User: Here are the two sequences.
The target, an ArsR family transcriptional regulator from Acetobacteraceae: MKTHITEERRWRILSFLADASGRSLNEDVLLLCFRELGFPTDVVELRHDLDHLERHGCVKLIDYRLEMGRHLFVVRLTAGGLQTWRCERPVSGVAGRKPL
The starting nanobody: QVQLQESGGGLVQAGGSLRLSCAASGRTSSIKTTGWFRQAPGKEREFVTAIFLKVGITNYADSVKGRFTISRDNAKNTAYLQMNSLKPEDTAVYYCAGRKDVLSTNPADYDYWGQGTQVTVSS

Here is the predicted structure of the unmutated complex.
Amino acid sequence: MKTHITEERRWRILSFLADASGRSLNEDVLLLCFRELGFPTDVVELRHDLDHLERHGCVKLIDYRLEMGRHLFVVRLTAGGLQTWRCERPVSGVAGRKPL
Amino acid sequence: QVQLQESGGGLVQAGGSLRLSCAASGRTSSIKTTGWFRQAPGKEREFVTAIFLKVGITNYADSVKGRFTISRDNAKNTAYLQMNSLKPEDTAVYYCAGRKDVLSTNPADYDYWGQGTQVTVSS
Repeated sequence: MKTHITEERRWRILSFLADASGRSLNEDVLLLCFRELGFPTDVVELRHDLDHLERHGCVKLIDYRLEMGRHLFVVRLTAGGLQTWRCERPVSGVAGRKPL
Repeated sequence: QVQLQESGGGLVQAGGSLRLSCAASGRTSSIKTTGWFRQAPGKEREFVTAIFLKVGITNYADSVKGRFTISRDNAKNTAYLQMNSLKPEDTAVYYCAGRKDVLSTNPADYDYWGQGTQVTVSS
């Protein structure tokens, strides 16, 4: 189901952050991670997922304004997001188990 | 099938440096992550460091941060572990491991293992 894939993608975002030093990655790096794993997503889907995760206390988005109106978003995993990744804190729209 | 071969282990004095290599052969495109683990006698295999090869994301165990550096040469299918400021507690068999997925600190998540190389740090 498409809802299952969205929930899996959101859990994967938490996983990438949890396993990286500093528990922080920029948006472009997250897109590369999905591409390398063969889990397709685009910047629009990723932004919707990140907004959802931030609203539920799983991540914090930091917006760096660049030249020519461009933005760089850095995504930081929160304590709540770490709990959600460990499946200790249920969050609507995020997989409650490690996806296959 | 993938084969991993460590090299560069040996005996070194405390405060010294050593560089380990992990050469991958076979179907190396299936390896997405290379990790280094170590095991001292009577202890469980513990995470040292890992790198998500094409993206370059790394993680380090707290005990080695600032002293150890993981790197790779994707053209040679080889990962490296530069170990500086070595301490006697770094003495262990060091294992290279490969994973088909993103980094992990859990050895159970790794799909391929080398046979290990001994590192001994003396006073």
Where do they meet?

Model: The site spans the target's helical residues R12, S15, F16, D19, V29, L32, C33, E36 and L37, strand residue L25, and loop residues A20, S21 and K98. The nanobody reaches it with all three CDRs, numbered here sequentially along the chain. Every structure and binding change is a computed prediction, not an observation.

User: The first round is I57S. In CDR2, I57 rests against the target's A20, L25 and V29. Does serine strengthen or weaken the complex?

Model: It is predicted to weaken it greatly, and no reliable binding mode emerges. Small, polar serine probably leaves this hydrophobic patch uncovered. The starting design remains the current lead.

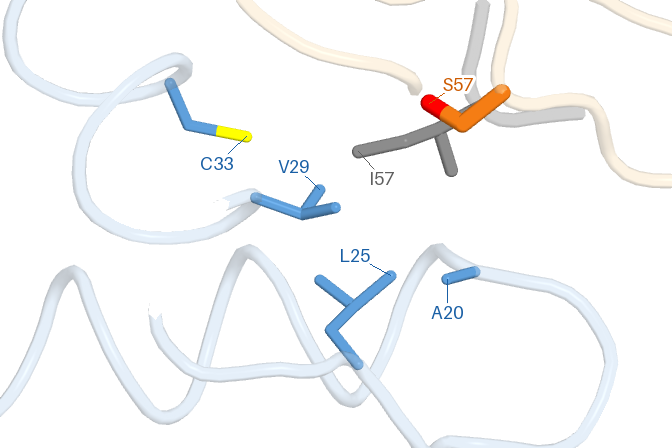
I57S overlaid on the lead's pose near target A20, L25 and V29, with the old side chain gray, the new orange and target residues blue. Here and below, any dashes link polar atoms that lie close in one sampled model; some don't hold up in repeat predictions, and the text doesn't count them.

User: Does F52W+N59K leave binding intact? In CDR2, F52 touches the target's C33, E36 and L37, while N59 hydrogen-bonds to its S21 and D19 backbone.

Model: No, predicted binding is badly impaired, with no trustworthy pose. Tryptophan may be too bulky, or lysine unable to reproduce asparagine's hydrogen bonds; either could be responsible.

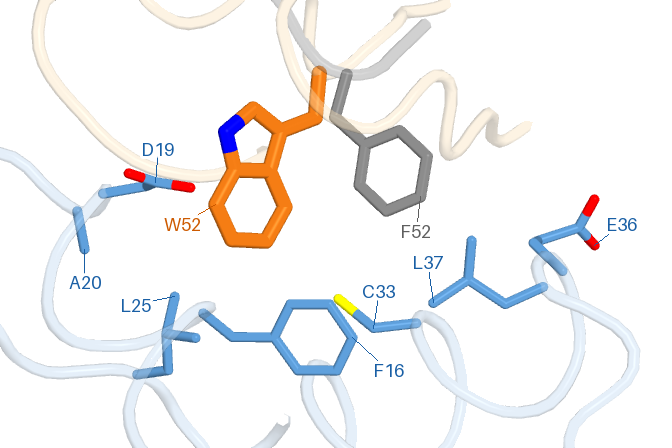
F52W with target C33, E36 and L37.

User: N59Q+S104V changes that same asparagine and CDR3's S104, which grazes the target's D19. Which binds more strongly, variant or current lead?

Model: The lead, by a wide predicted margin; the variant's placement is uncertain. Glutamine's extra carbon may push the amide past its partners, though valine could also contribute.

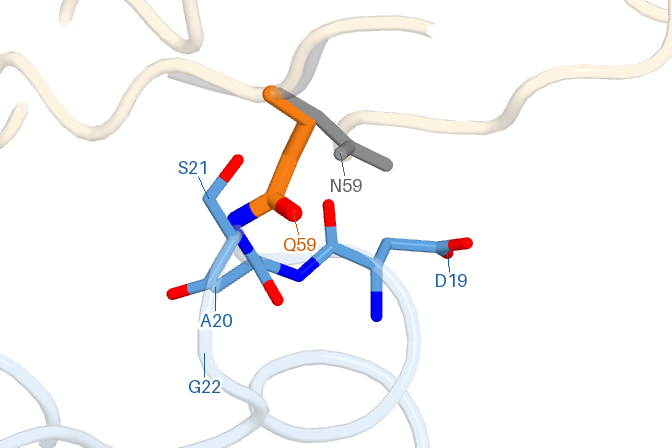
N59Q overlaid on the lead's pose near target D19, A20 and S21.

User: Does I57E, at the isoleucine covering the target's A20, L25 and V29, help or hurt?

Model: It hurts predicted binding severely and leaves no dependable pose. Burying a carboxylate against nonpolar side chains is likely too costly.

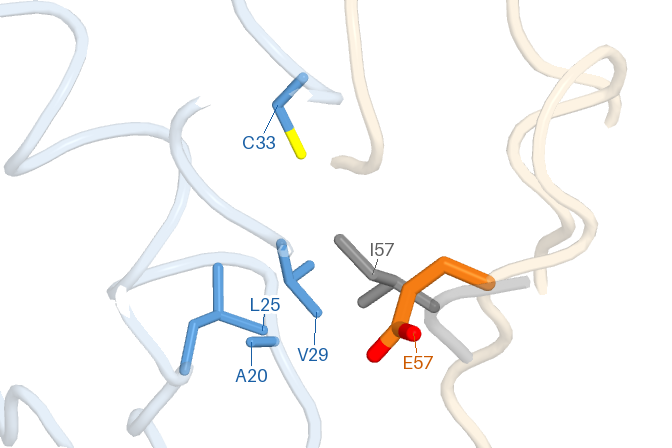
I57E with target A20, L25 and V29.

User: In CDR3, V102 leans on the target's F16. Does V102A show enhanced affinity?

Model: Yes, predicted affinity is greatly enhanced, making this the current lead. A102 still touches F16, and the nanobody's V55 now reaches the target's E36. Valine branches right beside the backbone, so removing that branch may let the loop settle more comfortably.

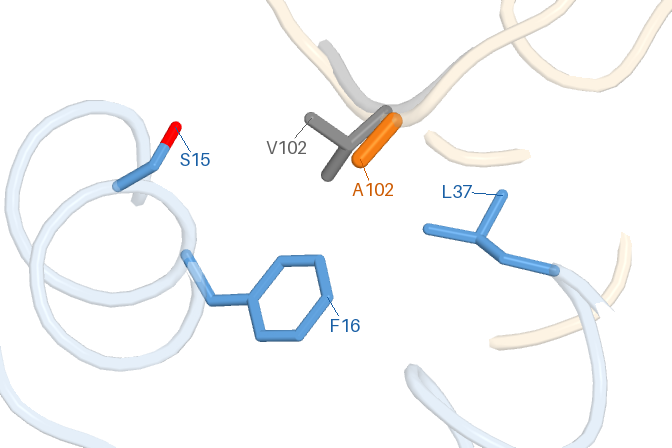
V102A with target S15, F16 and L37.

User: Does I57K, again facing the target's A20, L25 and V29, improve binding, or is it a liability?

Model: It's a major predicted liability, with no credible pose. Serine and both charges fare poorly here, suggesting that the patch needs a nonpolar partner.

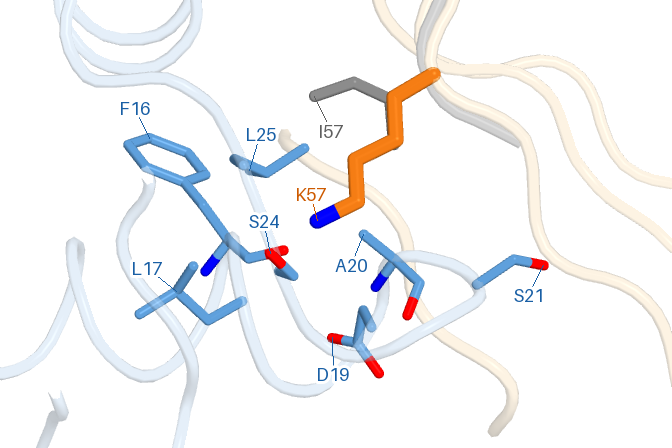
I57K overlaid on the lead's pose near target A20 and L25.

User: Next is N59L+T105N. N59 hydrogen-bonds to the target's D19 and S21 and touches A20; CDR3's T105 brushes D19. Is the complex stronger or weaker?

Model: Much weaker in the prediction, without a settled pose. Leucine resembles asparagine in size, but its side chain cannot hydrogen-bond. That is a plausible cause, although T105N isn't excluded.

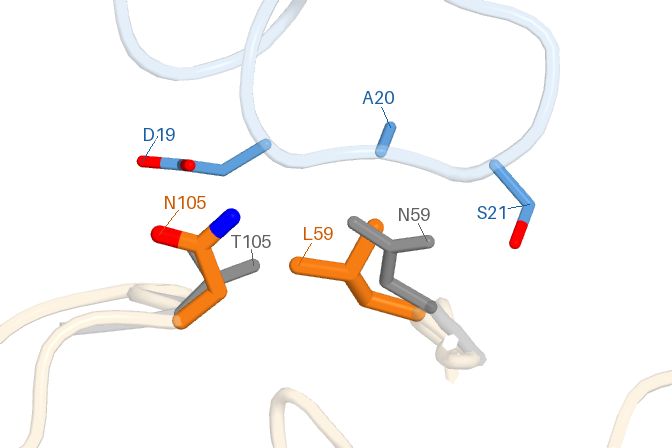
N59L+T105N overlaid on the lead's pose near target D19, A20 and S21.

User: In CDR2, K54 lies against the target's E36, and V55 against its L32, C33 and E36. Does K54Y+V55I leave binding intact?

Model: No, modelled binding falls sharply and the pose becomes unreliable. Losing a positive charge beside E36 could matter, as could crowding the helix with isoleucine.

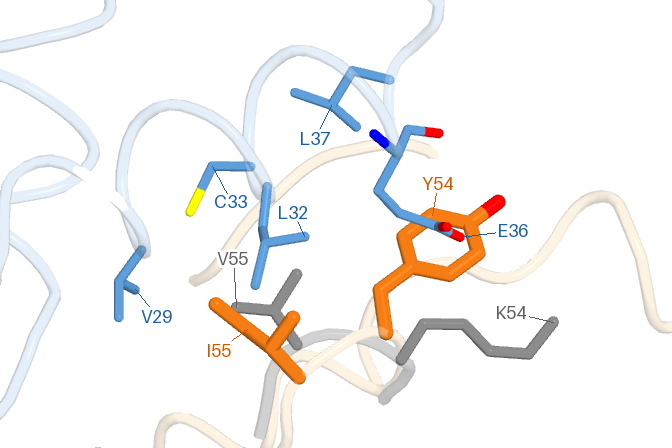
K54Y+V55I overlaid on the lead's pose near target L32, C33 and E36.

User: S104T+T105S swaps two residues that skim the target's D19. How does it rank against the current lead?

Model: The variant is predicted to bind more strongly and becomes the current lead. Both positions still only skim D19, so the contacts don't explain the gain.

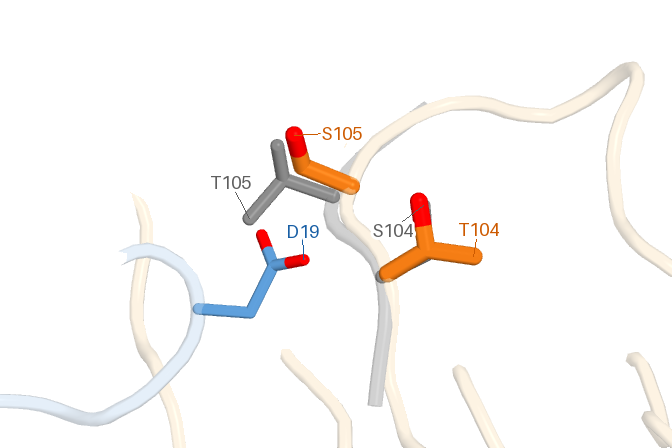
S104T+T105S with target D19.

User: I31, in CDR1, has no lasting contact with the target. Does I31V help or hurt?

Model: Neither, according to the prediction, so the lead stays. Valine also makes no steady contact, which probably explains why the trim matters little.

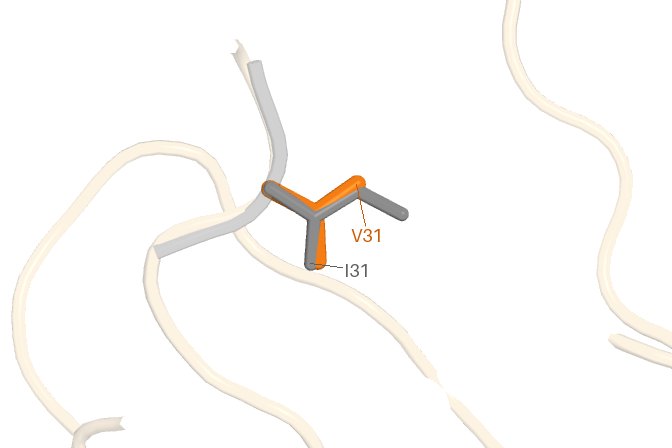
I31V, with no target residue close enough to draw.

User: In CDR3, L103 sits against the target's D19, and S105 grazes it. Does L103P+S105T enhance affinity?

Model: No, computed affinity is greatly diminished. P103 and T105 both merely brush D19. Proline may distort the loop, but this pair alone cannot assign blame.

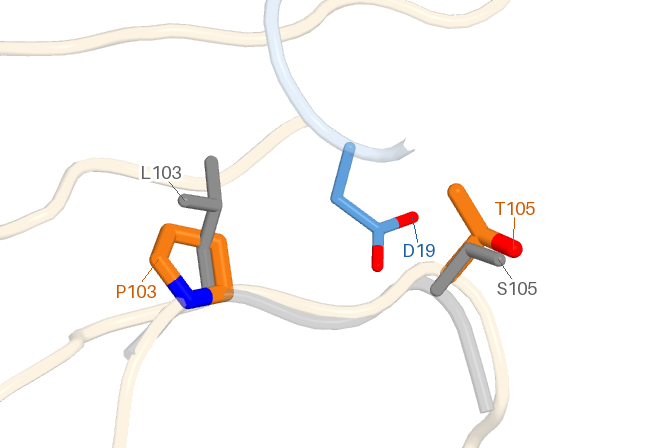
L103P+S105T with target D19.

User: CDR3's D101 forms a salt bridge with the target's R12 and touches its L37. Is D101Y an improvement or a liability?

Model: A serious predicted liability, with no convincing pose. Tyrosine removes the charge that pairs with R12 and adds bulk, and both may be costly.

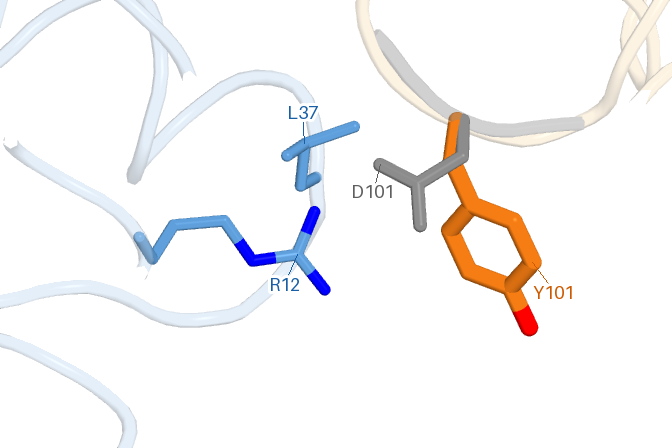
D101Y overlaid on the lead's pose near target R12 and L37.

User: T104 just reaches the target's D19, while P107, also in CDR3, has no steady contact. Does T104S+P107S strengthen or weaken the complex?

Model: It does neither in the prediction, and the lead stands. Both positions remain peripheral. The nanobody's I57 loses touch with the target's A20 and V29, so those particular contacts may have some slack.

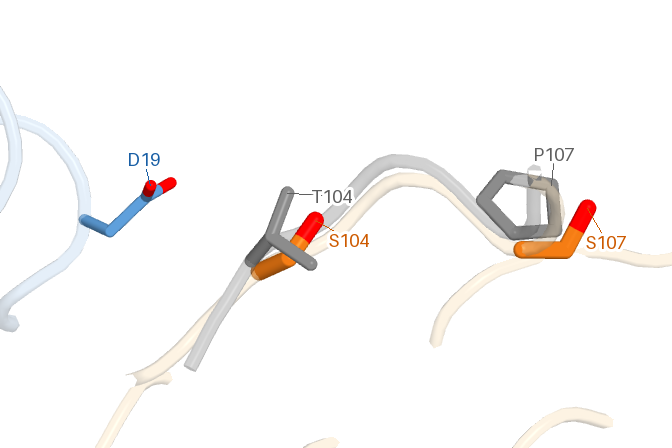
T104S+P107S with target D19.

User: Does L103P alone, replacing the leucine against the target's D19, leave binding intact?

Model: No, it heavily impairs predicted binding, so it suffices for a loss without S105T. P103 hardly reaches D19. Proline restricts the backbone and lacks an amide hydrogen, which may force CDR3 into an unsuitable shape.

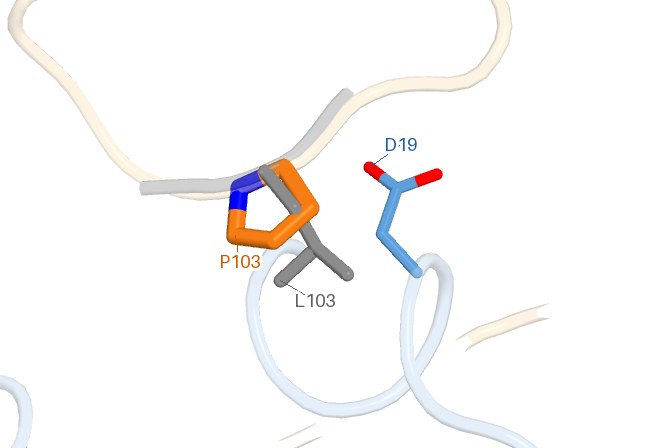
L103P with target D19.

User: Now F52M+I57V+A102P+D109Y. F52 meets the target's C33, E36 and L37; I57 its A20, L25 and V29; and A102 its F16. CDR3's D109 forms a salt bridge with its K98. Which ranks higher, variant or current lead?

Model: The lead is predicted to bind far more strongly, and the variant has no well-defined pose. An aromatic ring and a salt bridge disappear while another proline enters CDR3, so no single replacement can be blamed.

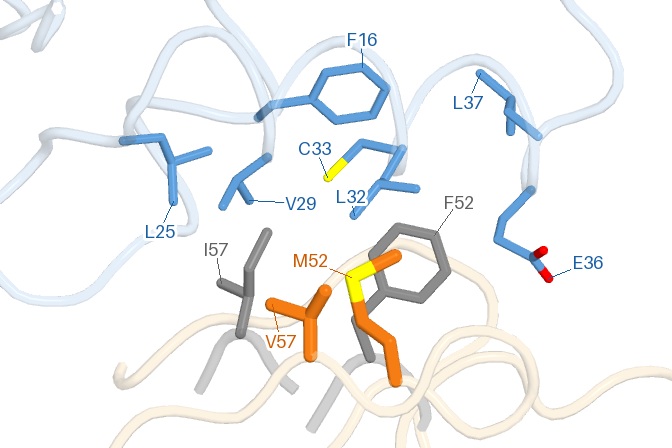
F52M+I57V with target L25, V29, C33, E36 and L37.

User: Does I31V+T33S+I57V+A102Y help or hurt? CDR1's I31 and T33 make no steady contact, I57 covers the target's A20, L25 and V29, and A102 touches its F16.

Model: It helps predicted binding and becomes the current lead. Y102 lies against the target's F16 and D19 and hydrogen-bonds to the F16 backbone. V57 keeps A20 and L25 but loses V29, and V31 and S33 still make no steady contact. The nanobody's V55 also releases the target's E36, and L103 no longer presses on D19.

Tyrosine's added contacts are a plausible source of the gain, though no variant isolates them. Like alanine, it lacks valine's branch beside the backbone, so shape may matter more than size at 102.

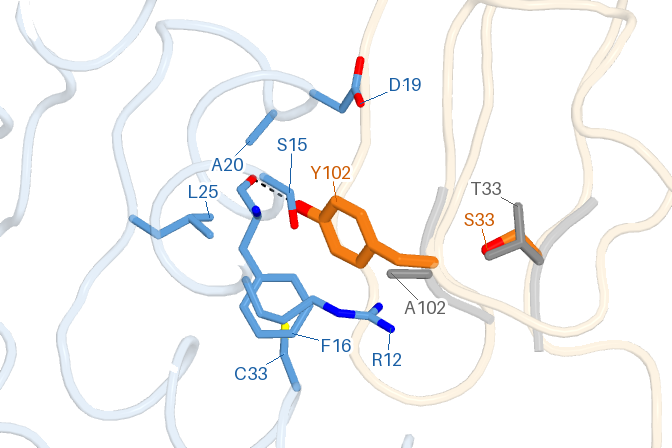
A102Y+T33S with target F16, D19 and A20.

User: V57I+Y102V+T104S+S105T restores starting residues where V57 meets the target's A20 and L25, Y102 holds its F16 and D19, and T104 and S105 graze D19. Is affinity enhanced?

Model: No, predicted affinity drops steeply. I57 regains the target's V29, L103 returns to its D19, and the nanobody's Y60 backbone hydrogen-bonds to its S21. But V102 touches only F16, without tyrosine's hydrogen bond. The loss probably comes from undoing the CDR3 replacements, which the added contacts fail to offset.

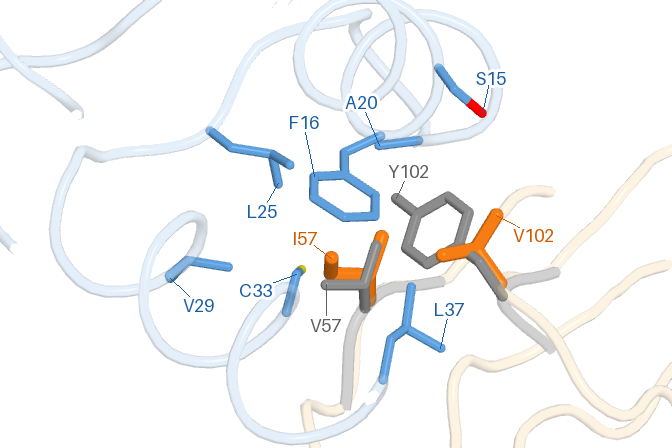
Y102V+V57I with target F16, A20, L25 and V29.

User: V55 contacts the target's L32 and C33, and T104 brushes its D19. Does V55G+T104V improve binding, or is it a liability?

Model: It's a large predicted liability, with no reliable pose. Glycine gives up the hydrophobic contact and may loosen CDR2, while valine removes the hydroxyl at 104. Either could contribute.

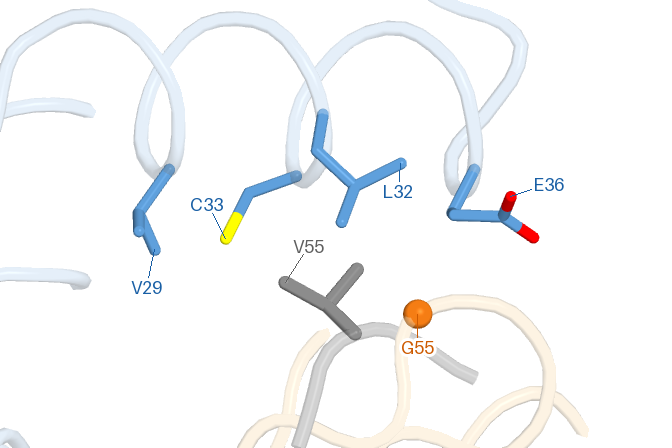
V55G with target L32, C33 and E36.

User: Which design comes out best overall?

Model: The one carrying I31V+T33S+I57V+V102Y+S104T+T105S relative to the start. It is predicted to bind far better than the starting nanobody, with a confidently modelled interface.
Its sequence is: QVQLQESGGGLVQAGGSLRLSCAASGRTSSVKSTGWFRQAPGKEREFVTAIFLKVGVTNYADSVKGRFTISRDNAKNTAYLQMNSLKPEDTAVYYCAGRKDYLTSNPADYDYWGQGTQVTVSS

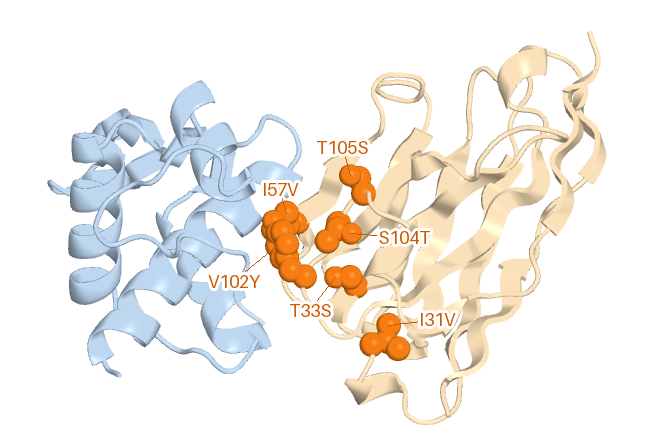
The whole final complex, with the target pale blue, the nanobody pale orange and side chains that differ from the start as orange spheres.

User: What does this target want from a binder?

Model: In CDR2, the predictions favor a nonpolar face: F52 against the target's C33, E36 and L37, V55 against L32 and C33, and valine or isoleucine at 57 over A20 and L25. Beside that, the binder's T58 hydrogen-bonds to the target's S21, and N59 to the D19 backbone. Every variant replacing F52, V55 or N59 fares badly, though each carries other replacements too.

The favored designs also keep complementary charges: the binder's D101 with the target's R12, D109 with K98, and K32 and K54 near E36. Of these, only D101 is tested alone. At 102, facing the target's F16, the predictions prefer alanine to valine, and the best design uses tyrosine, followed by L103 and the small hydroxyl pair T104 and S105.

They argue most clearly against serine or a charge at 57, tyrosine in place of D101, and proline at 103.